Design review of a minibinder against DevR

The target was the transcriptional regulatory protein DevR (DosR) from Atribacteria, possibly a single domain of it: MVSTTNKTIKVFLVDDNRFFLEGLAYIIATNQQLQVVGTANNGKEALKKIGEANPNVVVTDLVLPDINGIRLAKEILNKKNDVRVIVLSIYKDPEFIKAAKKVGVFAYLYKDESVDQLNRTIIEAYRSLSIQPTKKV

The starting design was a 75-residue minibinder: SSSSDLEILLKIFLILLEDEIEKAKSEVEEDEDDDDDDDEDSKLWRRQRRRKRKNVKQEIRIILKLFLEIMRRAQ

The predicted pose of the binder on its target:
Amino acid sequence: MVSTTNKTIKVFLVDDNRFFLEGLAYIIATNQQLQVVGTANNGKEALKKIGEANPNVVVTDLVLPDINGIRLAKEILNKKNDVRVIVLSIYKDPEFIKAAKKVGVFAYLYKDESVDQLNRTIIEAYRSLSIQPTKKV
Amino acid sequence: SSSSDLEILLKIFLILLEDEIEKAKSEVEEDEDDDDDDDEDSKLWRRQRRRKRKNVKQEIRIILKLFLEIMRRAQ
Repeated sequence: MVSTTNKTIKVFLVDDNRFFLEGLAYIIATNQQLQVVGTANNGKEALKKIGEANPNVVVTDLVLPDINGIRLAKEILNKKNDVRVIVLSIYKDPEFIKAAKKVGVFAYLYKDESVDQLNRTIIEAYRSLSIQPTKKV
Repeated sequence: SSSSDLEILLKIFLILLEDEIEKAKSEVEEDEDDDDDDDEDSKLWRRQRRRKRKNVKQEIRIILKLFLEIMRRAQ
């Protein structure tokens, strides 16, 4: 049976390190449910491109050259109701996790965790946009 | 693992090293860290930027781990 044309989850990635960003985009794109629809190296670029790309899920670094990623998440969520934001960071400080929750970030993940965990969290974030029955495992 | 795997890792390492040298050159040219008319968010952001620069080894390790995972899946 040919793979269906089920909705491709549109993912936007924000990180100031070009090598990490390129590698992450590549490995996410190997998941047939996920499509990287854009990337940005700073918050200003991200806000401009997100308006045009209309992603379902944004994955952003915490520390960007021009703005912190939690502030970026707040600006994205204030302008769009049909998007989820995931913070992906090396920093595990409780105050950042608390601030991310307060802004409405869907999840706070760590860069040293597996890409499979990131992919699952992206899919979960997408599903939370549509009102779906609780998924039992 | 083959000698081509080692060559790829060495190229990635050299590229990352060159990036860190260029970042270090840029930081020497920026002399400002006490602009006290900034609000608290700006000061926190500058502190986090400085902390990020000091975490170069961790950033390199994360990037290498990601590319090793990419190569592992390509096998």

All structures and binding effects described here were computed, and none was measured.

The first candidate made R49->Y and I62->L in the binder's second helix, and the predictions suggested poorer binding than the start. Binder R49 had only grazed target V63, L64 and P65, while I62 had rested against target F20, I90 and K111. The candidate could not be placed reliably on the target, so its contacts offered no explanation.

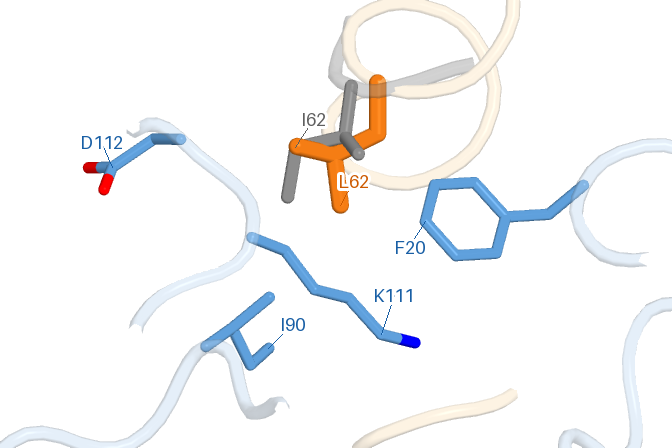
Binder I62->L beside target F20, I90, K111 and D112, with the old side chain gray, the new one orange and target residues blue. The close-ups each come from a single predicted structure, whose polar contacts are dashed; the discussion ignores those that don't recur across predictions.

The binder with W45->F and R49->E, both in the second helix, was expected to bind about as avidly as the incumbent, still the starting design. W45 had hydrogen-bonded to the backbone of target L64 and lain along the loop from P65 to N68. Neither new residue kept a steady contact, which suggested that the tryptophan contributed little for its size.

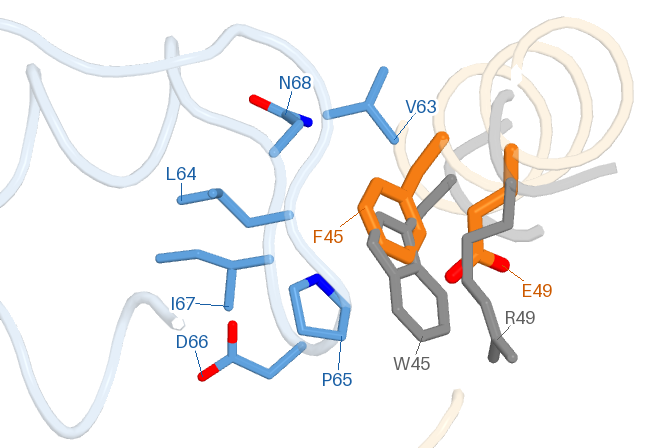
Binder W45->F and R49->E beside target V63 through N68.

Combining W45->T with R73->N, far apart on the second helix, probably left the binder binding much less tightly. R73 had leaned on target I27 and formed a salt bridge with D116. No dependable pose emerged, and disturbing both ends of the interface together may have been too much.

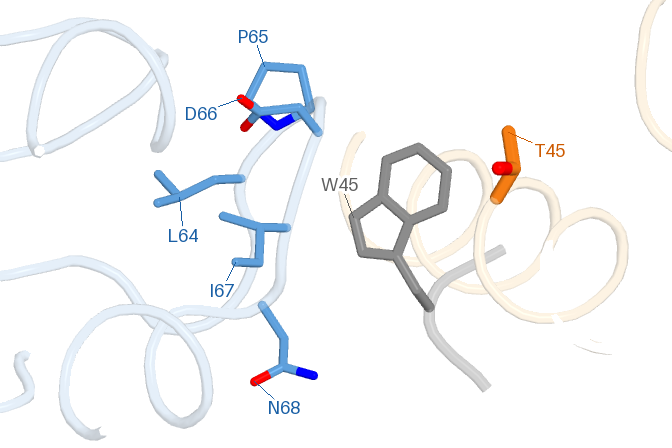
Binder W45->T, with the variant laid onto the earlier design's pose, beside target L64 through N68.

With R49->L and R73->A, binding was predicted to be poorer. Alanine is probably too short to cover target I27 as the arginine had, but the placement was uncertain and the two changes could not be separated.

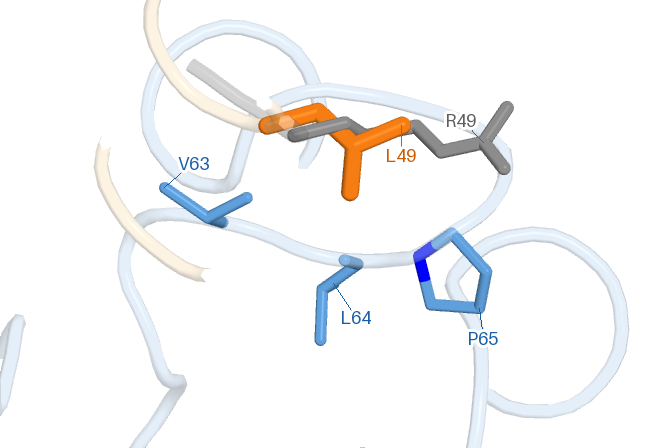
Binder R49->L beside target V63, L64 and P65.

Judged against the incumbent, W45->T, Q48->M and R49->L in the second helix improved predicted binding, and all were carried forward. Q48 had touched target V63 and F96, whereas M48 also reached L62, N68 and I70. A flexible, nonpolar side chain plausibly suited this largely hydrophobic patch. Binder T45 hydrogen-bonded to target N68, L49 only brushed target V63, and binder R47 gained a salt bridge with target E95. Both T45 and L49 had appeared in losing candidates, so a failed combination did not condemn each of its members.

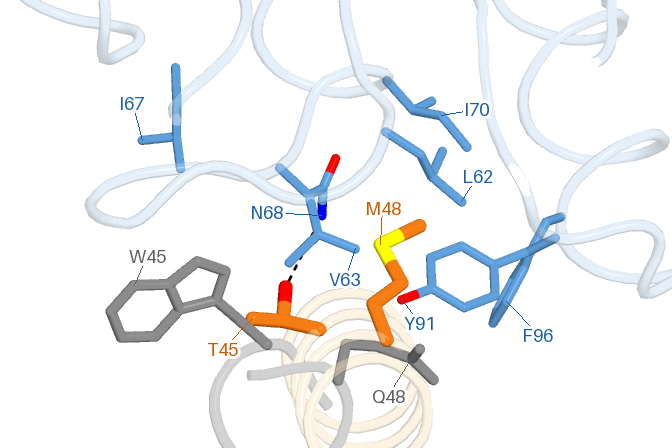
Binder Q48->M and W45->T among target L62, V63, N68, I70 and F96.

Modelling L49->R and R51->K in the same helix suggested better binding, and this candidate became the incumbent. The restored R49 now hydrogen-bonded to the backbone of target L64 and P65, which a leucine side chain cannot do. K51 preserved the arginine's contacts with target Y91, D93 and F96, so position 49 seemed the likelier source of the gain, though it was not tested alone. Binder D41 also regained a salt bridge with target R71.

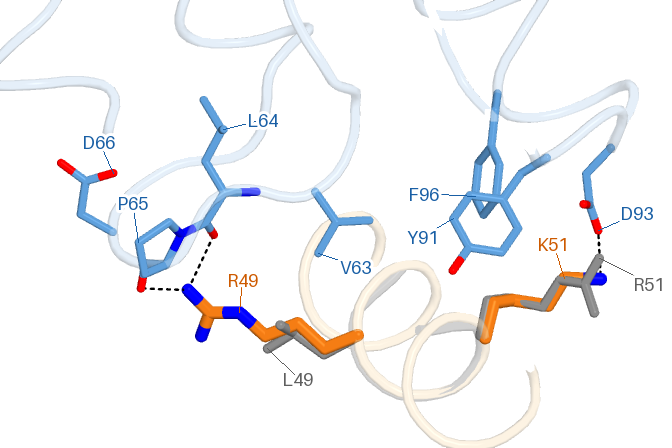
Binder R51->K and L49->R near target L64, P65, Y91, D93 and F96.

The binder with L16->I in the first helix and T45->S and M48->F in the second was expected to bind far less avidly than the incumbent. I16 settled against target F19, but S45 lost the hydrogen bond to target N68, and F48 kept only target V63 of the methionine's partners. The rigid ring may have been unable to follow methionine into that patch.

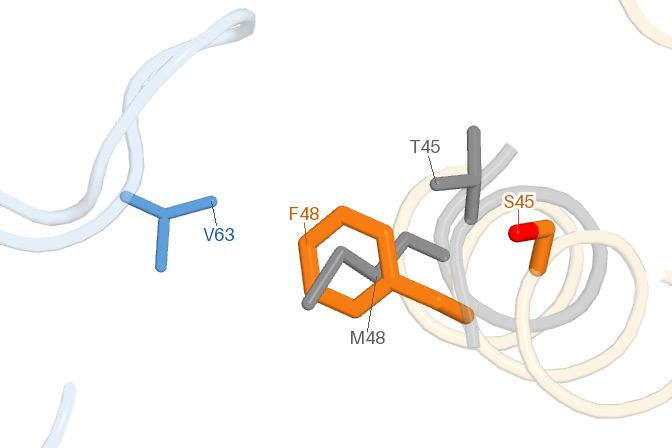
Binder M48->F and T45->S near target V63, with the old binder laid onto the new pose.

I15->W in the first helix, with L44->K and R47->K in the second, weakened modelled binding. I15 had touched target F19, L44 had touched target F96, and R47 had paired with target E95. None of the replacements held a steady contact, and binder D41 and T45 lost their hydrogen bonds to target N68. Putting a charge where leucine had met an aromatic ring was one plausible cause.

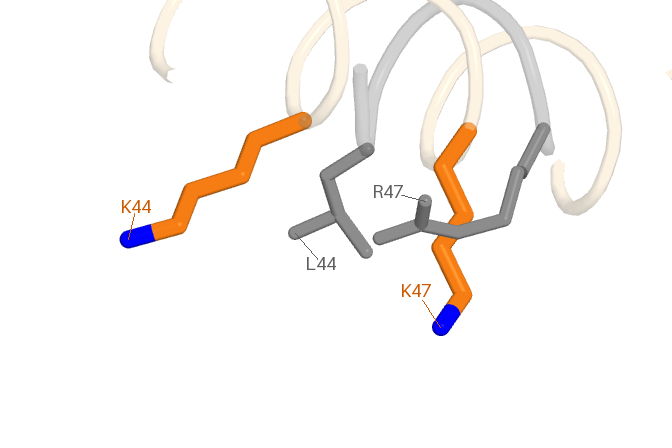
Binder L44->K and R47->K, with no target residue close enough to be drawn.

With L9->R in the first helix and I63->M and K65->Q in the second, binding was predicted to be better, and the incumbent took all three. R9 reached target Y26, where leucine had made no lasting contact. Position 63 shifted from target N17 and F20 to F19, and Q65 hydrogen-bonded to the backbone of target D112, which the lysine had only skimmed. Binder F13 also came to rest on target F19, E22 and G23, so the gain may have reflected fuller use of the first helix.

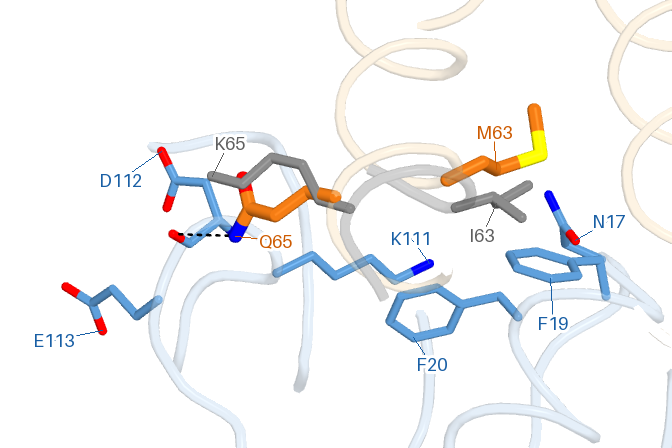
Binder I63->M and K65->Q near target N17, F19, F20 and D112.

Against this incumbent, D19->K in the first helix and R73->I in the second left predicted binding about the same and were not kept. D19 gave up its salt bridge with target R18 and R73 its bridge with target D116, while I73 still lay against target I27. Those charge pairs therefore looked dispensable, and nonpolar contact might have been enough at position 73.

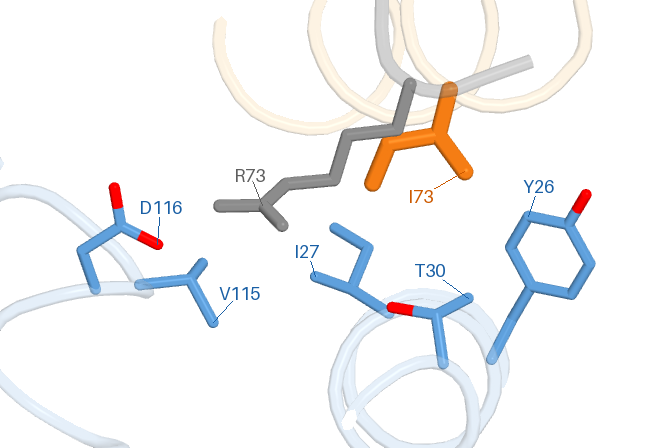
Binder R73->I near target Y26, I27, T30 and D116.

Calculations on D41->N, M48->K and L66->F, all in the second helix, suggested far poorer binding. Asparagine removed the charge that had paired with target R71, lysine brought a charge to the patch around target L62, I70 and F96, and phenylalanine added bulk where leucine had met target F19, F20 and G23. Any of these could have hurt, and there was no trustworthy pose to distinguish them.

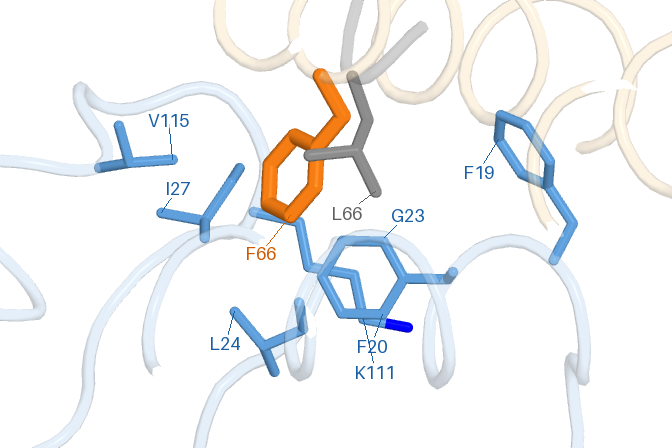
Binder L66->F near target F19, F20, G23, L24 and I27.

The binder with K51->L, K52->F and I62->Y along the second helix was expected to bind much less avidly than the incumbent. The lysines had formed salt bridges with target D93 and D16, respectively, which hydrophobic replacements cannot supply. Tyrosine may also have been too large for the space beside target F20 and I90, although the candidate's position was too uncertain to confirm this.

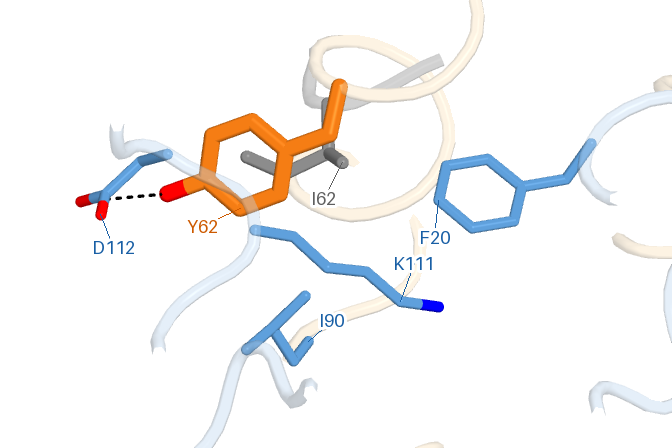
Binder I62->Y beside target F20, I90, K111 and D112.

R49->G, Q65->H and F67->Y in the second helix left the binder, as modelled, binding far less tightly. G49 lost the hydrogen bonds to the backbone of target L64 and P65, and H65 lost the one to target D112. Glycine also tends to destabilize helices. Y67 added hydrogen bonds to the backbone of target F19 and G23, but these apparently did not compensate, and binder R9 and F13 lost contacts nearby.

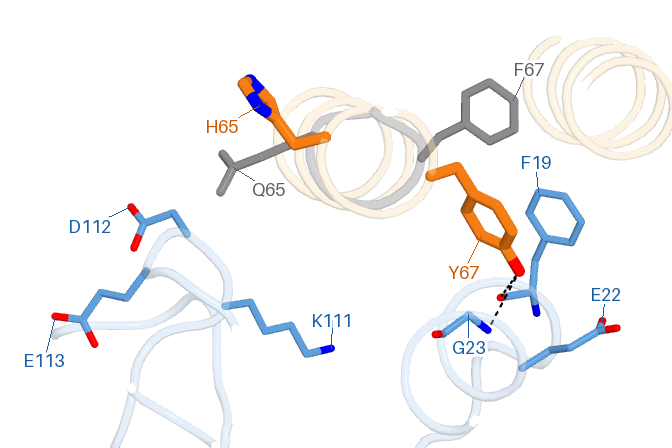
Binder F67->Y and Q65->H near target F19, E22, G23 and D112.

With N55->S and E59->Q in the second helix and A74->L in the loop after it, binding was predicted to be better, making this the incumbent. S55 kept the asparagine's contact with target Y91 and added a hydrogen bond to it. L74 rested on target Y26, which alanine had scarcely reached, and binder R73 gained a hydrogen bond to target T30. Position 59 stayed marginal, so the other two changes seemed the likelier contributors.

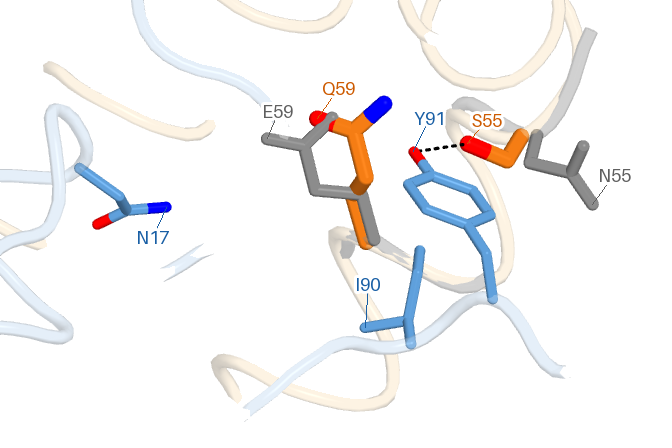
Binder N55->S and E59->Q near target N17, I90 and Y91.

Judged against that design, L16->I in the first helix and S55->D and I70->T in the second greatly diminished predicted binding. L16 had by then been lying against target R18, F19 and E22, and isoleucine held none of them. D55 lost the hydrogen bond to target Y91, while the smaller, more polar T70 lost target F19, as did binder F13. Uncovering that aromatic ring was a plausible cost.

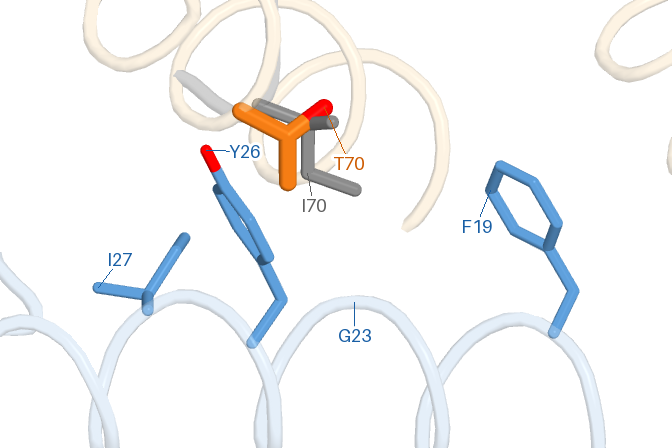
Binder I70->T beside target F19, G23, Y26 and I27.

Modelling K23->L in the first helix and L74->D in the terminal loop suggested much poorer binding. K23 had held target D16 through a salt bridge and a backbone hydrogen bond, and leucine made neither. D74 exchanged nonpolar contact with target Y26 for a hydrogen bond, and binder R9 lost that ring too. Each site seemed to prefer its earlier chemistry, though neither change was isolated.

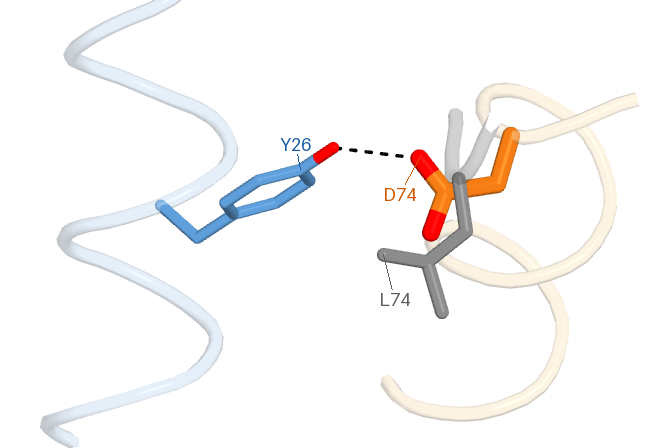
Binder L74->D beside target Y26.

The binder with R47->K, I62->V and R73->I in the second helix was expected to bind about as avidly as the incumbent, which stayed. K47 kept the salt bridge with target E95, and V62 lost target F20 but retained I90, K111 and D112. I73 traded the arginine's polar bonds for packing across target Y26, I27 and T30, again suggesting that charge was optional there.

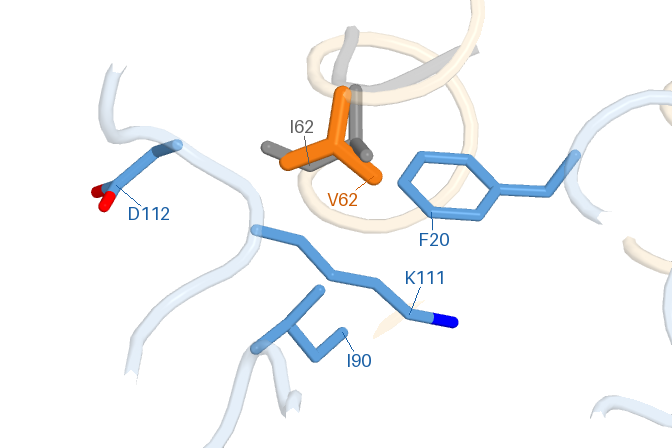
Binder I62->V beside target F20, I90, K111 and D112.

K52->V in the second helix and L74->Y in the loop left predicted binding far weaker. Valine could not replace the lysine's salt bridge with target D16, and tyrosine added bulk where leucine had met target Y26. No reliable pose was found, as with the earlier candidate lacking K52, which pointed to that lysine without proving its role.

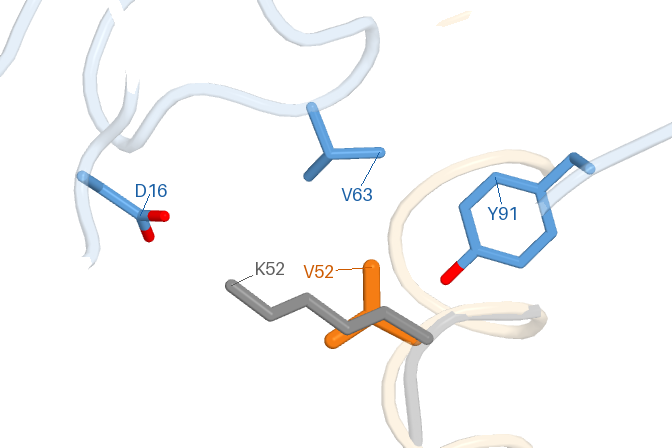
Binder K52->V near target D16, V63 and Y91.

With I12->N and D19->E in the first helix, binding was predicted to be comparable, and neither was adopted. Position 12 had no steady contact before or after. D19 no longer engaged the target in the incumbent, and the longer E19 formed a salt bridge with target R18 to no evident benefit.

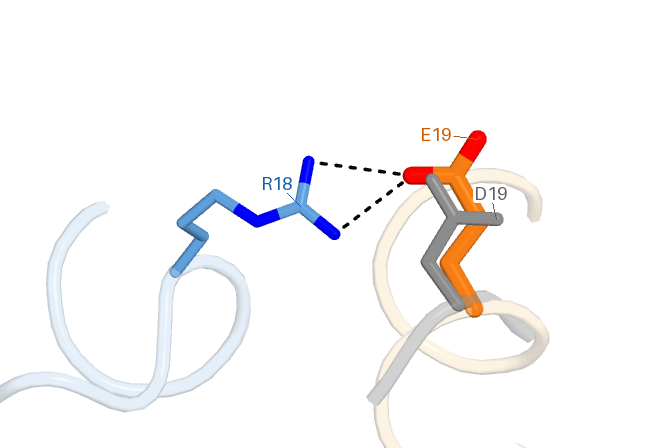
Binder D19->E beside target R18.

The best design overall carried L9->R, W45->T, Q48->M, R51->K, N55->S, E59->Q, I63->M, K65->Q and A74->L, with R49 restored. It was predicted to bind far better than the start, and its interface was modelled with confidence.

Its sequence was: SSSSDLEIRLKIFLILLEDEIEKAKSEVEEDEDDDDDDDEDSKLTRRMRRKKRKSVKQQIRIMLQLFLEIMRRLQ

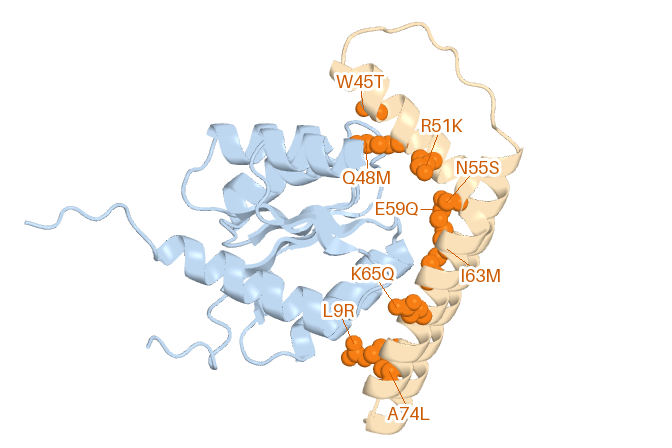
The whole final complex, with the target pale blue, the binder pale orange and side chains that differ from the start as orange spheres.

Although the changes were always judged in groups, the predictions favored nonpolar cover for two target regions. The target helix bearing F19, F20, G23, Y26 and I27 was met by binder F13, L16, M63, L66, F67, I70 and L74, with R9 alongside. The patch around target L62, I70 and F96 suited a flexible methionine at binder position 48, with L44 nearby. Against target I90, binder position 62 accepted isoleucine or valine.

Around these regions, the predictions favored positive side chains at binder positions 23 and 52 for target D16, at 51 for target D93 and at 47 for target E95, with binder D41 facing target R71. They also favored hydrogen bonds from binder T45 to target N68, from S55 to target Y91, and from R49 and Q65 to the backbone of target loops. Salt bridges to target R18 and D116 appeared optional. The predictions disfavored combinations that removed the lysines facing target D16, put a ring or a charge at binder position 48, enlarged positions 62 or 66 to aromatics, or made positions 44, 70 or 74 polar.